Substitutions in a nanobody designed against an ArsR/SmtB family transcription factor

Target, from Alphaproteobacteria (possibly one domain of the protein): MSIEDQYDALFKALGHRVRRRLLDLLRSGPQTTGHLCEAMHELDRCTVMQHLRVLERAGLVVVERRGRERWNHFDALPIHDLLYRAVAN

Starting nanobody: QVQLVESGGGLVQAGGSLRLSCAASGSTISDNDMGWYRQAPGKQRELVAAILSDGDTGYADSVKGRFTISRDNAKNTVYLQMNSLKPGDTAVYYCNLRIYRGYGLDQYWGQGTQVTVSS

In silico complex, binder last:
Amino acid sequence: MSIEDQYDALFKALGHRVRRRLLDLLRSGPQTTGHLCEAMHELDRCTVMQHLRVLERAGLVVVERRGRERWNHFDALPIHDLLYRAVAN
Amino acid sequence: QVQLVESGGGLVQAGGSLRLSCAASGSTISDNDMGWYRQAPGKQRELVAAILSDGDTGYADSVKGRFTISRDNAKNTVYLQMNSLKPGDTAVYYCNLRIYRGYGLDQYWGQGTQVTVSS
């Protein structure tokens, strides 16, 4: 995947308010998929999982399996890389 | 006023195909999330397929590989192509439009279209 493809994926992922809210929930620490679904209770689980997959493909969410649970971690590195490119020589 | 009108339902033999359409008025679909839900008698309404404003598509496990959601922004219409239909797909299919405002979510629903799959 080229760097431009990575940037396109990043902008796509950030371009939806549900995904930004999911990242806000993850800012304070990792959360299980079940906890995220409870927080997003107006949406069905499949819709929440669809958004999480978009975030994962963009590198903004990293999944850790702990037993039968999926733990979602916010990884801001793609955002830092974009900002560094924008402001660095 | 937001209105959603489903069409394309009917009776079909198992293994057959149908194409559902949902024409929207009163709001533009291109900036919003849309989905198809279904409800069989005595069951809860369940998500079948969703297409997000960015074009990402998602499907229930029971329909993956058989159903395809798509949209035509020029016609303000979302479609559900249903192939390899099974009797278990028999249900009323509802179109759904989700519009986000502030921190809230408005959902709009069509009247539904009946799909009946005979064995």

The site on the target includes Lys12, the stretch from His16 to Arg21, the loop residues Glu42 to Asp44, and a helical face running from Cys46 to Arg57. The nanobody meets it with Asp33 in CDR1, Leu52, Asp54 and Asp56 in CDR2, Tyr100 and Gly102 in CDR3, and framework residues Tyr37 and Leu47. Numbering is sequential along each chain, with no antibody scheme applied.

All structures and binding effects here are computed, not measured, and may be mistaken. Each design is built on and compared with the reference, meaning the best design so far.

1. D56E + G58V improves predicted binding. In CDR2, Asp56 already has a salt bridge to target Arg57, a hydrogen bond to Gln50 and packing against Val54. The longer Glu56 keeps these and also forms a salt bridge with target Lys12. Gly58 only grazes target Gln50, whereas Val58 rests on Cys46, Thr47 and Gln50. The extra reach and packing plausibly outweigh small losses at binder Leu52 and Gly102, though the credit cannot be divided. This becomes the reference.

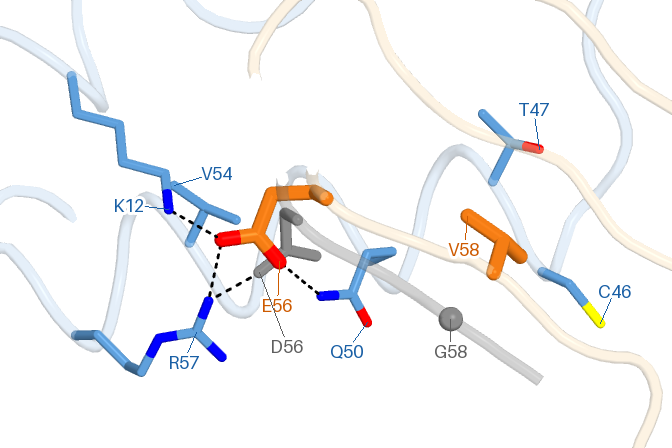
D56E + G58V beside target Lys12, Cys46, Thr47, Gln50, Val54 and Arg57, with old side chains gray, new ones orange and target residues blue. Only one of the repeated predictions is pictured each time, with dashes for its possible hydrogen bonds; the text counts only contacts that most of the models share.

2. E56Q + R98W is a much poorer predicted binder, and the nanobody docks differently. Neutral Gln56 loses both salt bridges and merely brushes target Met49 and Arg70. In CDR3, Arg98 lies against target Leu43 and pairs with Asp44, but Trp98 ends up on Gln50. Either the lost charges or the bulky ring could be displacing the binder.

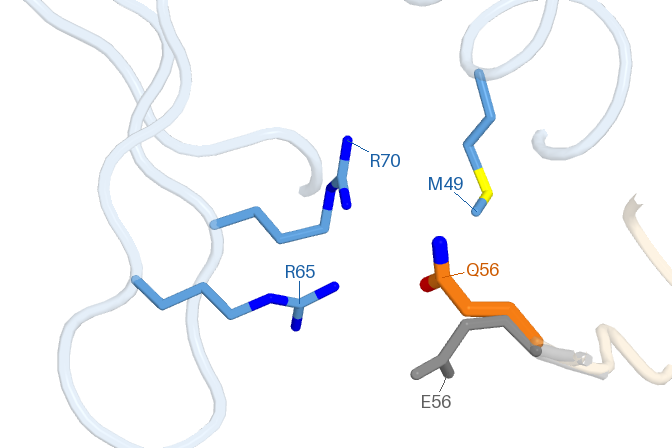
E56Q with target Met49, Arg65 and Arg70, the old binder laid onto the new pose.

3. With V58T + L105N, predicted binding is essentially unchanged. Thr58, shaped much like valine, keeps the same packing and adds a hydrogen bond to the backbone of target Cys46. In CDR3, Asn105 trades leucine's packing on target Glu42 and Leu43 for a hydrogen bond to Glu42. Nearby contacts reshuffle, with binder Arg98 losing its salt bridge. Gains and losses seem to cancel, and the reference stays.

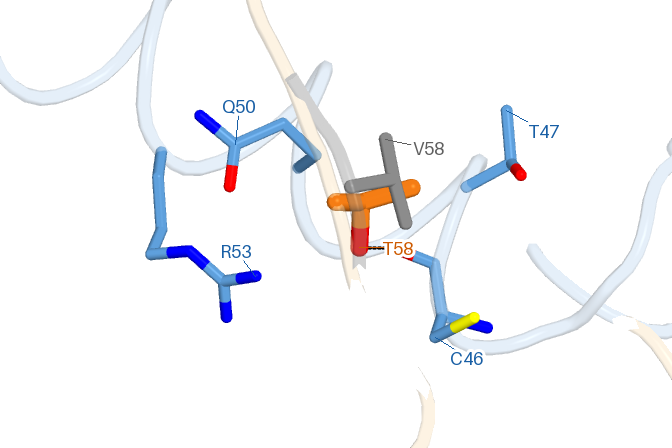
V58T near target Cys46, Thr47, Gln50 and Arg53.

4. Predicted affinity decreases sharply with L52Q + E56S, and no reliable pose emerges. In the reference, binder Leu52 only lightly touches target His16, Arg19, Thr47 and His51. Serine lacks the length and charge that let Glu56 span target Lys12 and Arg57, which is a likely cause, but a polar Gln52 may also contribute.

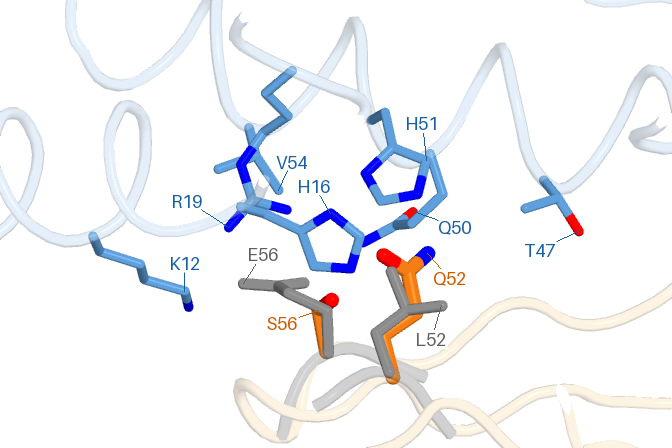
L52Q + E56S with target Lys12, His16, Arg19, Gln50 and Val54 among the residues drawn.

5. S30R + Y103R is a better predicted binder. Position 30 in CDR1 has no lasting target contact before or after, and Tyr103 in CDR3 has none either. Arg103 hydrogen-bonds through its backbone to target Arg21, and binder Gly102 regains a backbone bond to target Arg17. Since both are main-chain contacts, the loop may simply sit better, but neither substitution is tested alone. Both enter the reference.

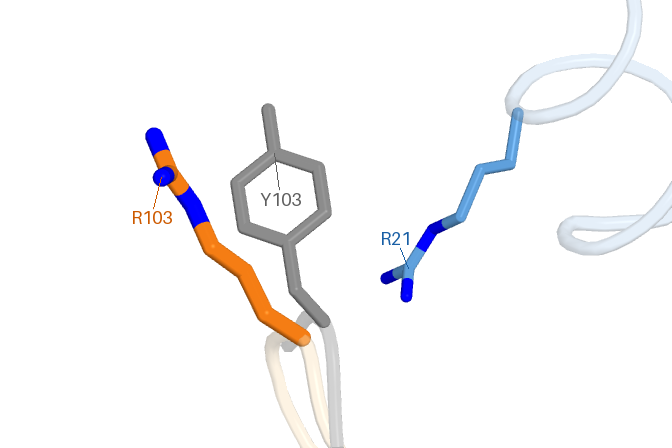
Y103R next to target Arg21.

6. Y100A + R103L greatly reduces predicted binding. The ring of binder Tyr100 covers target His16, Arg17 and Val18, while alanine reaches only Arg17. Leu103 makes no lasting contact, and the backbone bonds from binder positions 102 and 103 both disappear. CDR3 appears to lose its packing and its main-chain anchoring together.

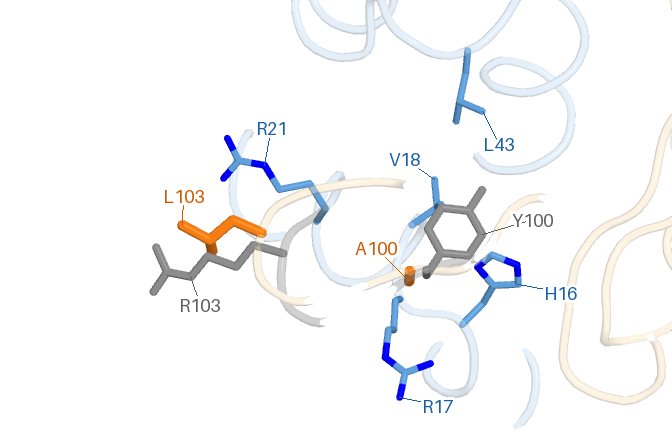
Y100A + R103L with target His16, Arg17, Val18, Arg21 and Leu43.

7. For V58S + R103L, predicted affinity decreases steeply. The complex is too uncertain for new contacts to be read. Serine has less surface than valine to lay on target Cys46, Thr47 and Gln50, and Leu103 again replaces the residue bonded to target Arg21. Either could be responsible.

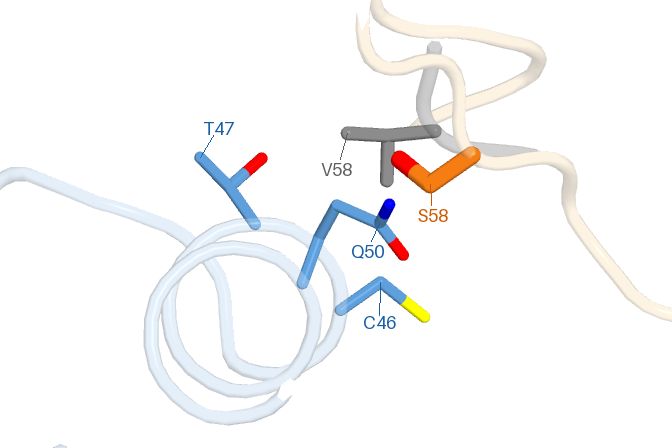
V58S beside target Cys46, Thr47 and Gln50.

8. R98L + Y100F reduces predicted binding. Phe100 packs on the same target residues as tyrosine, so the ring seems sufficient for those contacts. Leu98 loses the salt bridge to target Asp44 and hardly reaches Leu43, and binder Tyr37 loses its hydrogen bond to Asp44. The visible damage points to position 98, although a role for the missing tyrosine hydroxyl is not excluded.

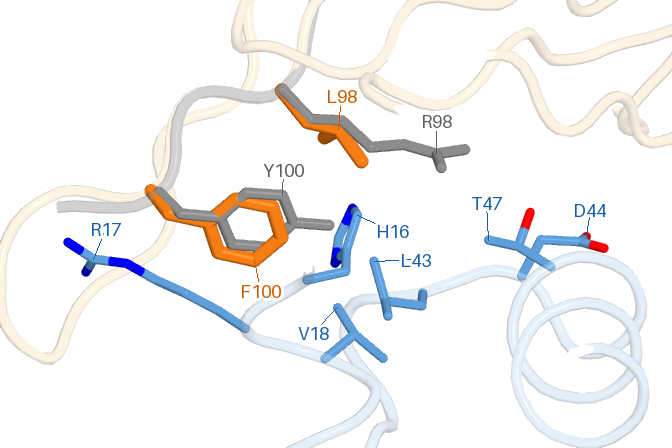
R98L + Y100F with target His16, Arg17, Val18, Leu43, Asp44 and Thr47.

9. V58Y + Q107H makes a far poorer predicted binder, with no dependable docking. Tyrosine may be too large for the spot valine occupies against target Cys46, Thr47 and Gln50. The design also replaces CDR3's Gln107, which hydrogen-bonds to the backbone of target Glu42, so crowding is only one possible explanation.

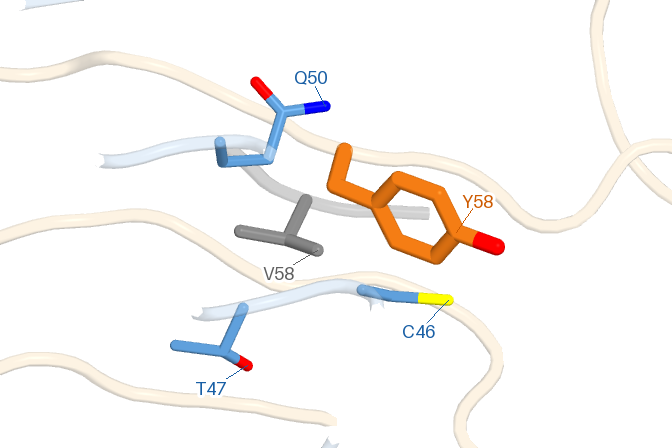
V58Y at target Cys46, Thr47 and Gln50.

10. D31N leaves predicted binding about the same. Neither aspartate nor asparagine at this CDR1 position has a persistent contact with the target, which probably explains why removing the charge matters so little. The substitution is not carried forward.

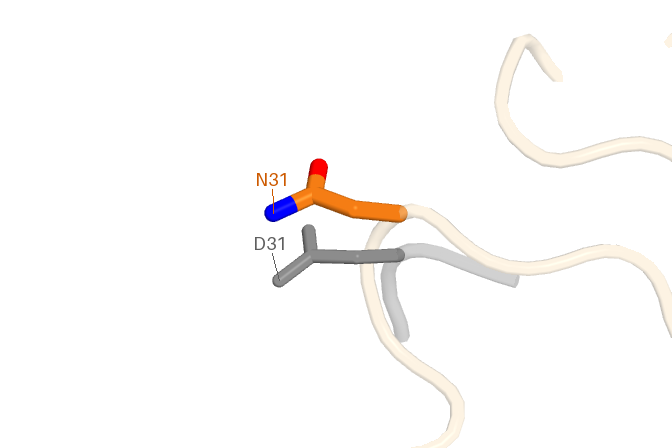
D31N, with no target residue close enough to be drawn.

11. Under D54G + V58T, predicted binding is heavily reduced and the pose becomes uncertain. Binder Asp54 in CDR2 packs on target Lys12 and forms a salt bridge with Arg19, and glycine has no side chain for either job. Because Thr58 is tolerated in design 3, suspicion falls mainly on Gly54.

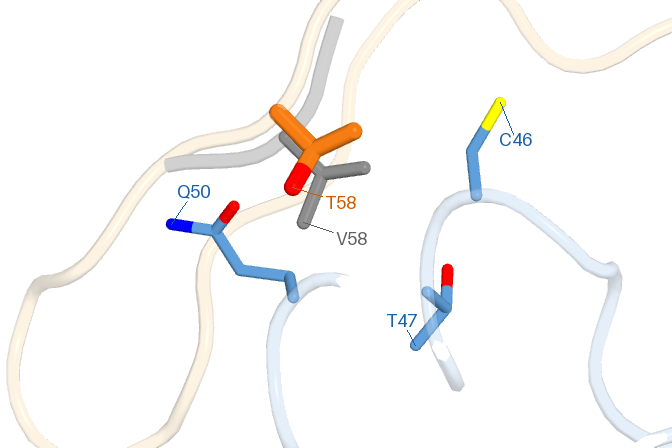
V58T alongside target Cys46, Thr47 and Gln50.

12. Predicted affinity increases with R98K. Lys98 keeps the packing on target Leu43 but gives up arginine's salt bridge to Asp44, and binder Tyr37 now packs on Asp44. Binder Gln107 loses its bond to target Glu42, while binder Arg103 comes close to the like charge of target Arg21. These contacts do not readily explain the gain, though the slimmer lysine may fit better while staying positive near an acidic loop. This is the new reference.

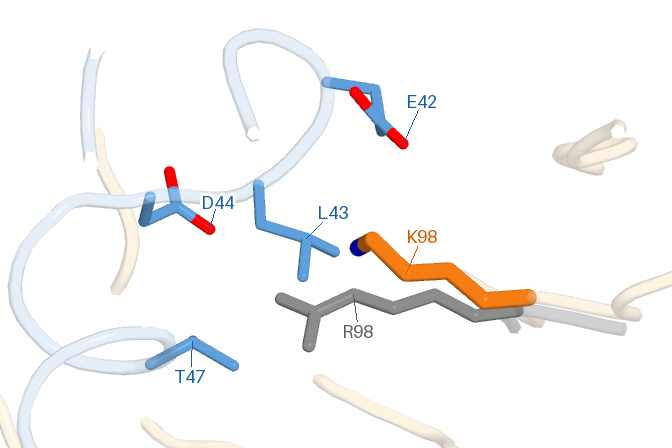
R98K with target Glu42, Leu43, Asp44 and Thr47.

13. D33F + S53R strongly reduces predicted binding, leaving no trustworthy pose. Binder Asp33 hydrogen-bonds to target His16, which binder Ser53 just touches. Phenylalanine cannot make that bond, and arginine brings bulk and positive charge toward an already basic stretch. Crowding or repulsion could each play a part.

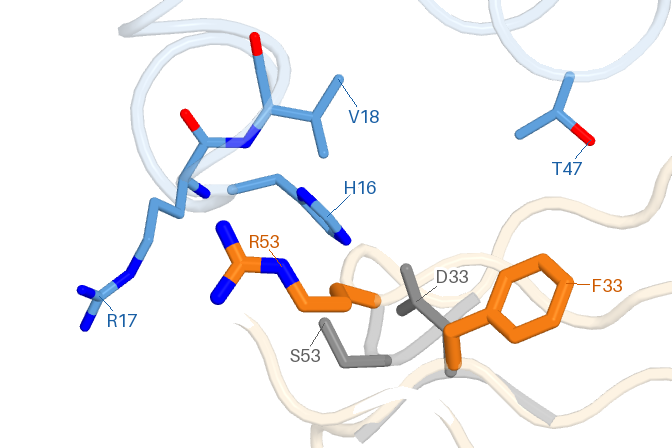
D33F + S53R laid onto the earlier pose, with target His16, Arg17, Val18 and Thr47.

14. Y100A on its own is a poorer predicted binder. As in design 6, alanine keeps contact with target Arg17 but loses His16 and Val18. Binder Leu105 gains packing on target Leu43, apparently too little to compensate. This isolates a contribution from the Tyr100 side chain, and the larger drop in design 6 suggests that Leu103 has its own cost, although the references differ.

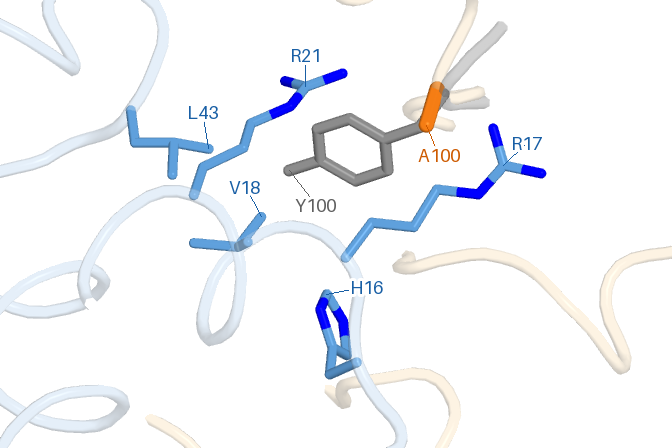
Y100A with target His16, Arg17, Val18, Arg21 and Leu43.

15. With E56D + K98R, two returns to starting residues, predicted affinity decreases greatly. Asp56 holds target Lys12 and Gln50 but loses Arg57 and Val54. Here, as in the starting design, aspartate pairs with just one of the two basic residues, presumably because it is too short. Arg98 restores its salt bridge to target Asp44 without rescuing the design, and design 12 suggests this reversal is itself a cost.

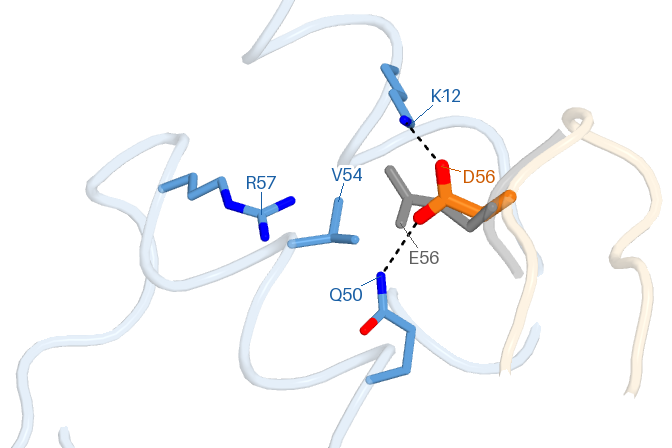
E56D with target Lys12, Gln50, Val54 and Arg57.

16. D54Q + V58N is a much poorer predicted binder. Gln54 hydrogen-bonds to target Arg19 and the Lys12 backbone, but the salt bridge is gone. Asn58 bonds to target Arg53 and stays on Gln50 while leaving Cys46 and Thr47. Binder Glu56 also loses its salt bridge to target Lys12 and its bond to Gln50. Neutral hydrogen bonds seem a weak replacement for the charge pairing and packing.

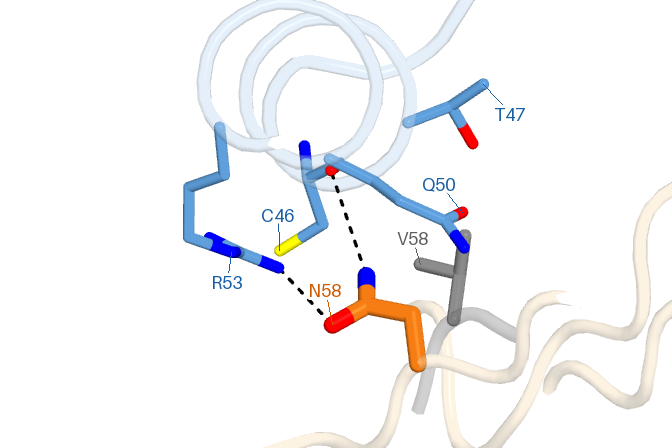
V58N near target Cys46, Thr47, Gln50 and Arg53.

17. D54R alone reduces predicted binding severely, and the nanobody finds no convincing placement. A long positive side chain replaces the acid that pairs with target Arg19, close to Lys12. Repulsion is the natural inference, and together with the Gly54 and Gln54 designs it suggests that this position needs its negative charge.

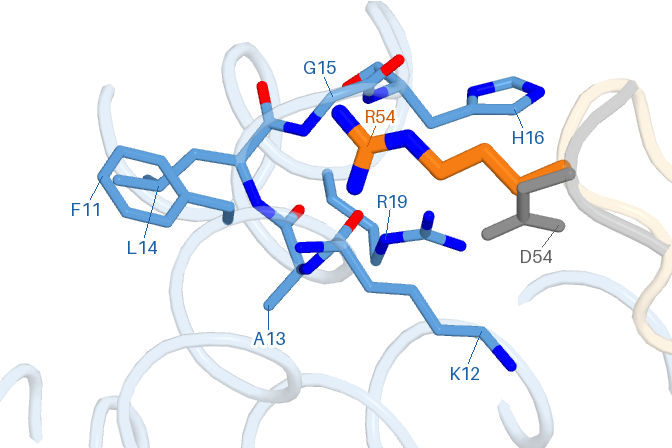
D54R laid onto the earlier pose, with target residues Phe11 to His16 and Arg19.

18. Predicted affinity decreases a great deal with V58G + Y100W. Gly58 is back to grazing target Gln50, without the packing on Cys46 and Thr47, and binder Glu56 loses its hydrogen bond to Gln50. Trp100 keeps target Arg17 and Val18 but exchanges His16 for Leu43. New packing by binder Asp33, Leu47 and Leu52 does not seem to compensate, and the two substitutions cannot be judged separately.

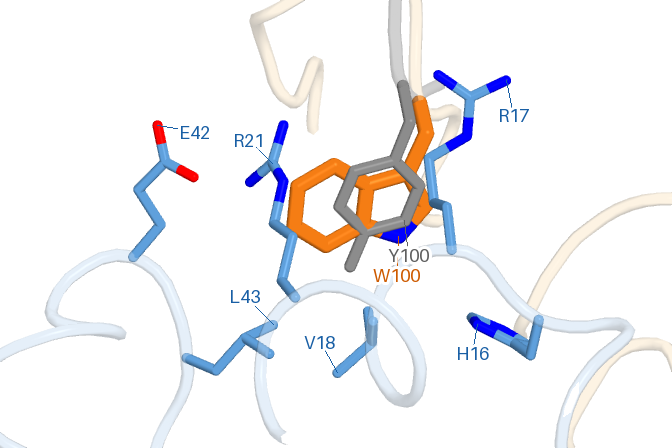
Y100W with target His16, Arg17, Val18, Arg21, Glu42 and Leu43.

The best overall is design 12, which carries S30R + D56E + G58V + R98K + Y103R. It is a far better predicted binder than the starting nanobody, and its interface is modelled with confidence.

Final sequence: QVQLVESGGGLVQAGGSLRLSCAASGSTIRDNDMGWYRQAPGKQRELVAAILSDGETVYADSVKGRFTISRDNAKNTVYLQMNSLKPGDTAVYYCNLKIYRGRGLDQYWGQGTQVTVSS

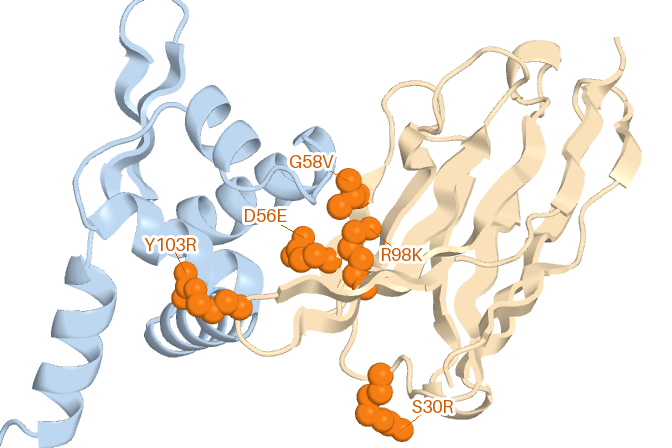
The whole final complex, with the target pale blue, the binder pale orange and side chains that differ from the start as orange spheres.

Against this target, the predictions favor an acidic CDR2. Binder Asp54 pairs with target Arg19, and position 56 does best as glutamate, long enough to join target Lys12 and Arg57. Position 58 suits a compact branched side chain on target Cys46, Thr47 and Gln50, with valine preferred in the final design and threonine apparently tolerated.

In CDR3, they favor an aromatic ring at 100, best supported for tyrosine, across target His16, Arg17 and Val18, and lysine at 98 against target Leu43. Arg103 is worth keeping, though its role is less clear. Binder Asp33 bonds to target His16, while framework Tyr37 and Leu47 meet target Asp44.

The predictions argue against removing or reversing the CDR2 charges, shortening Glu56, stripping the ring from 100, or adding bulk beside target His16. Very small or very large residues at 58 also fare badly, though much of this evidence comes from paired substitutions.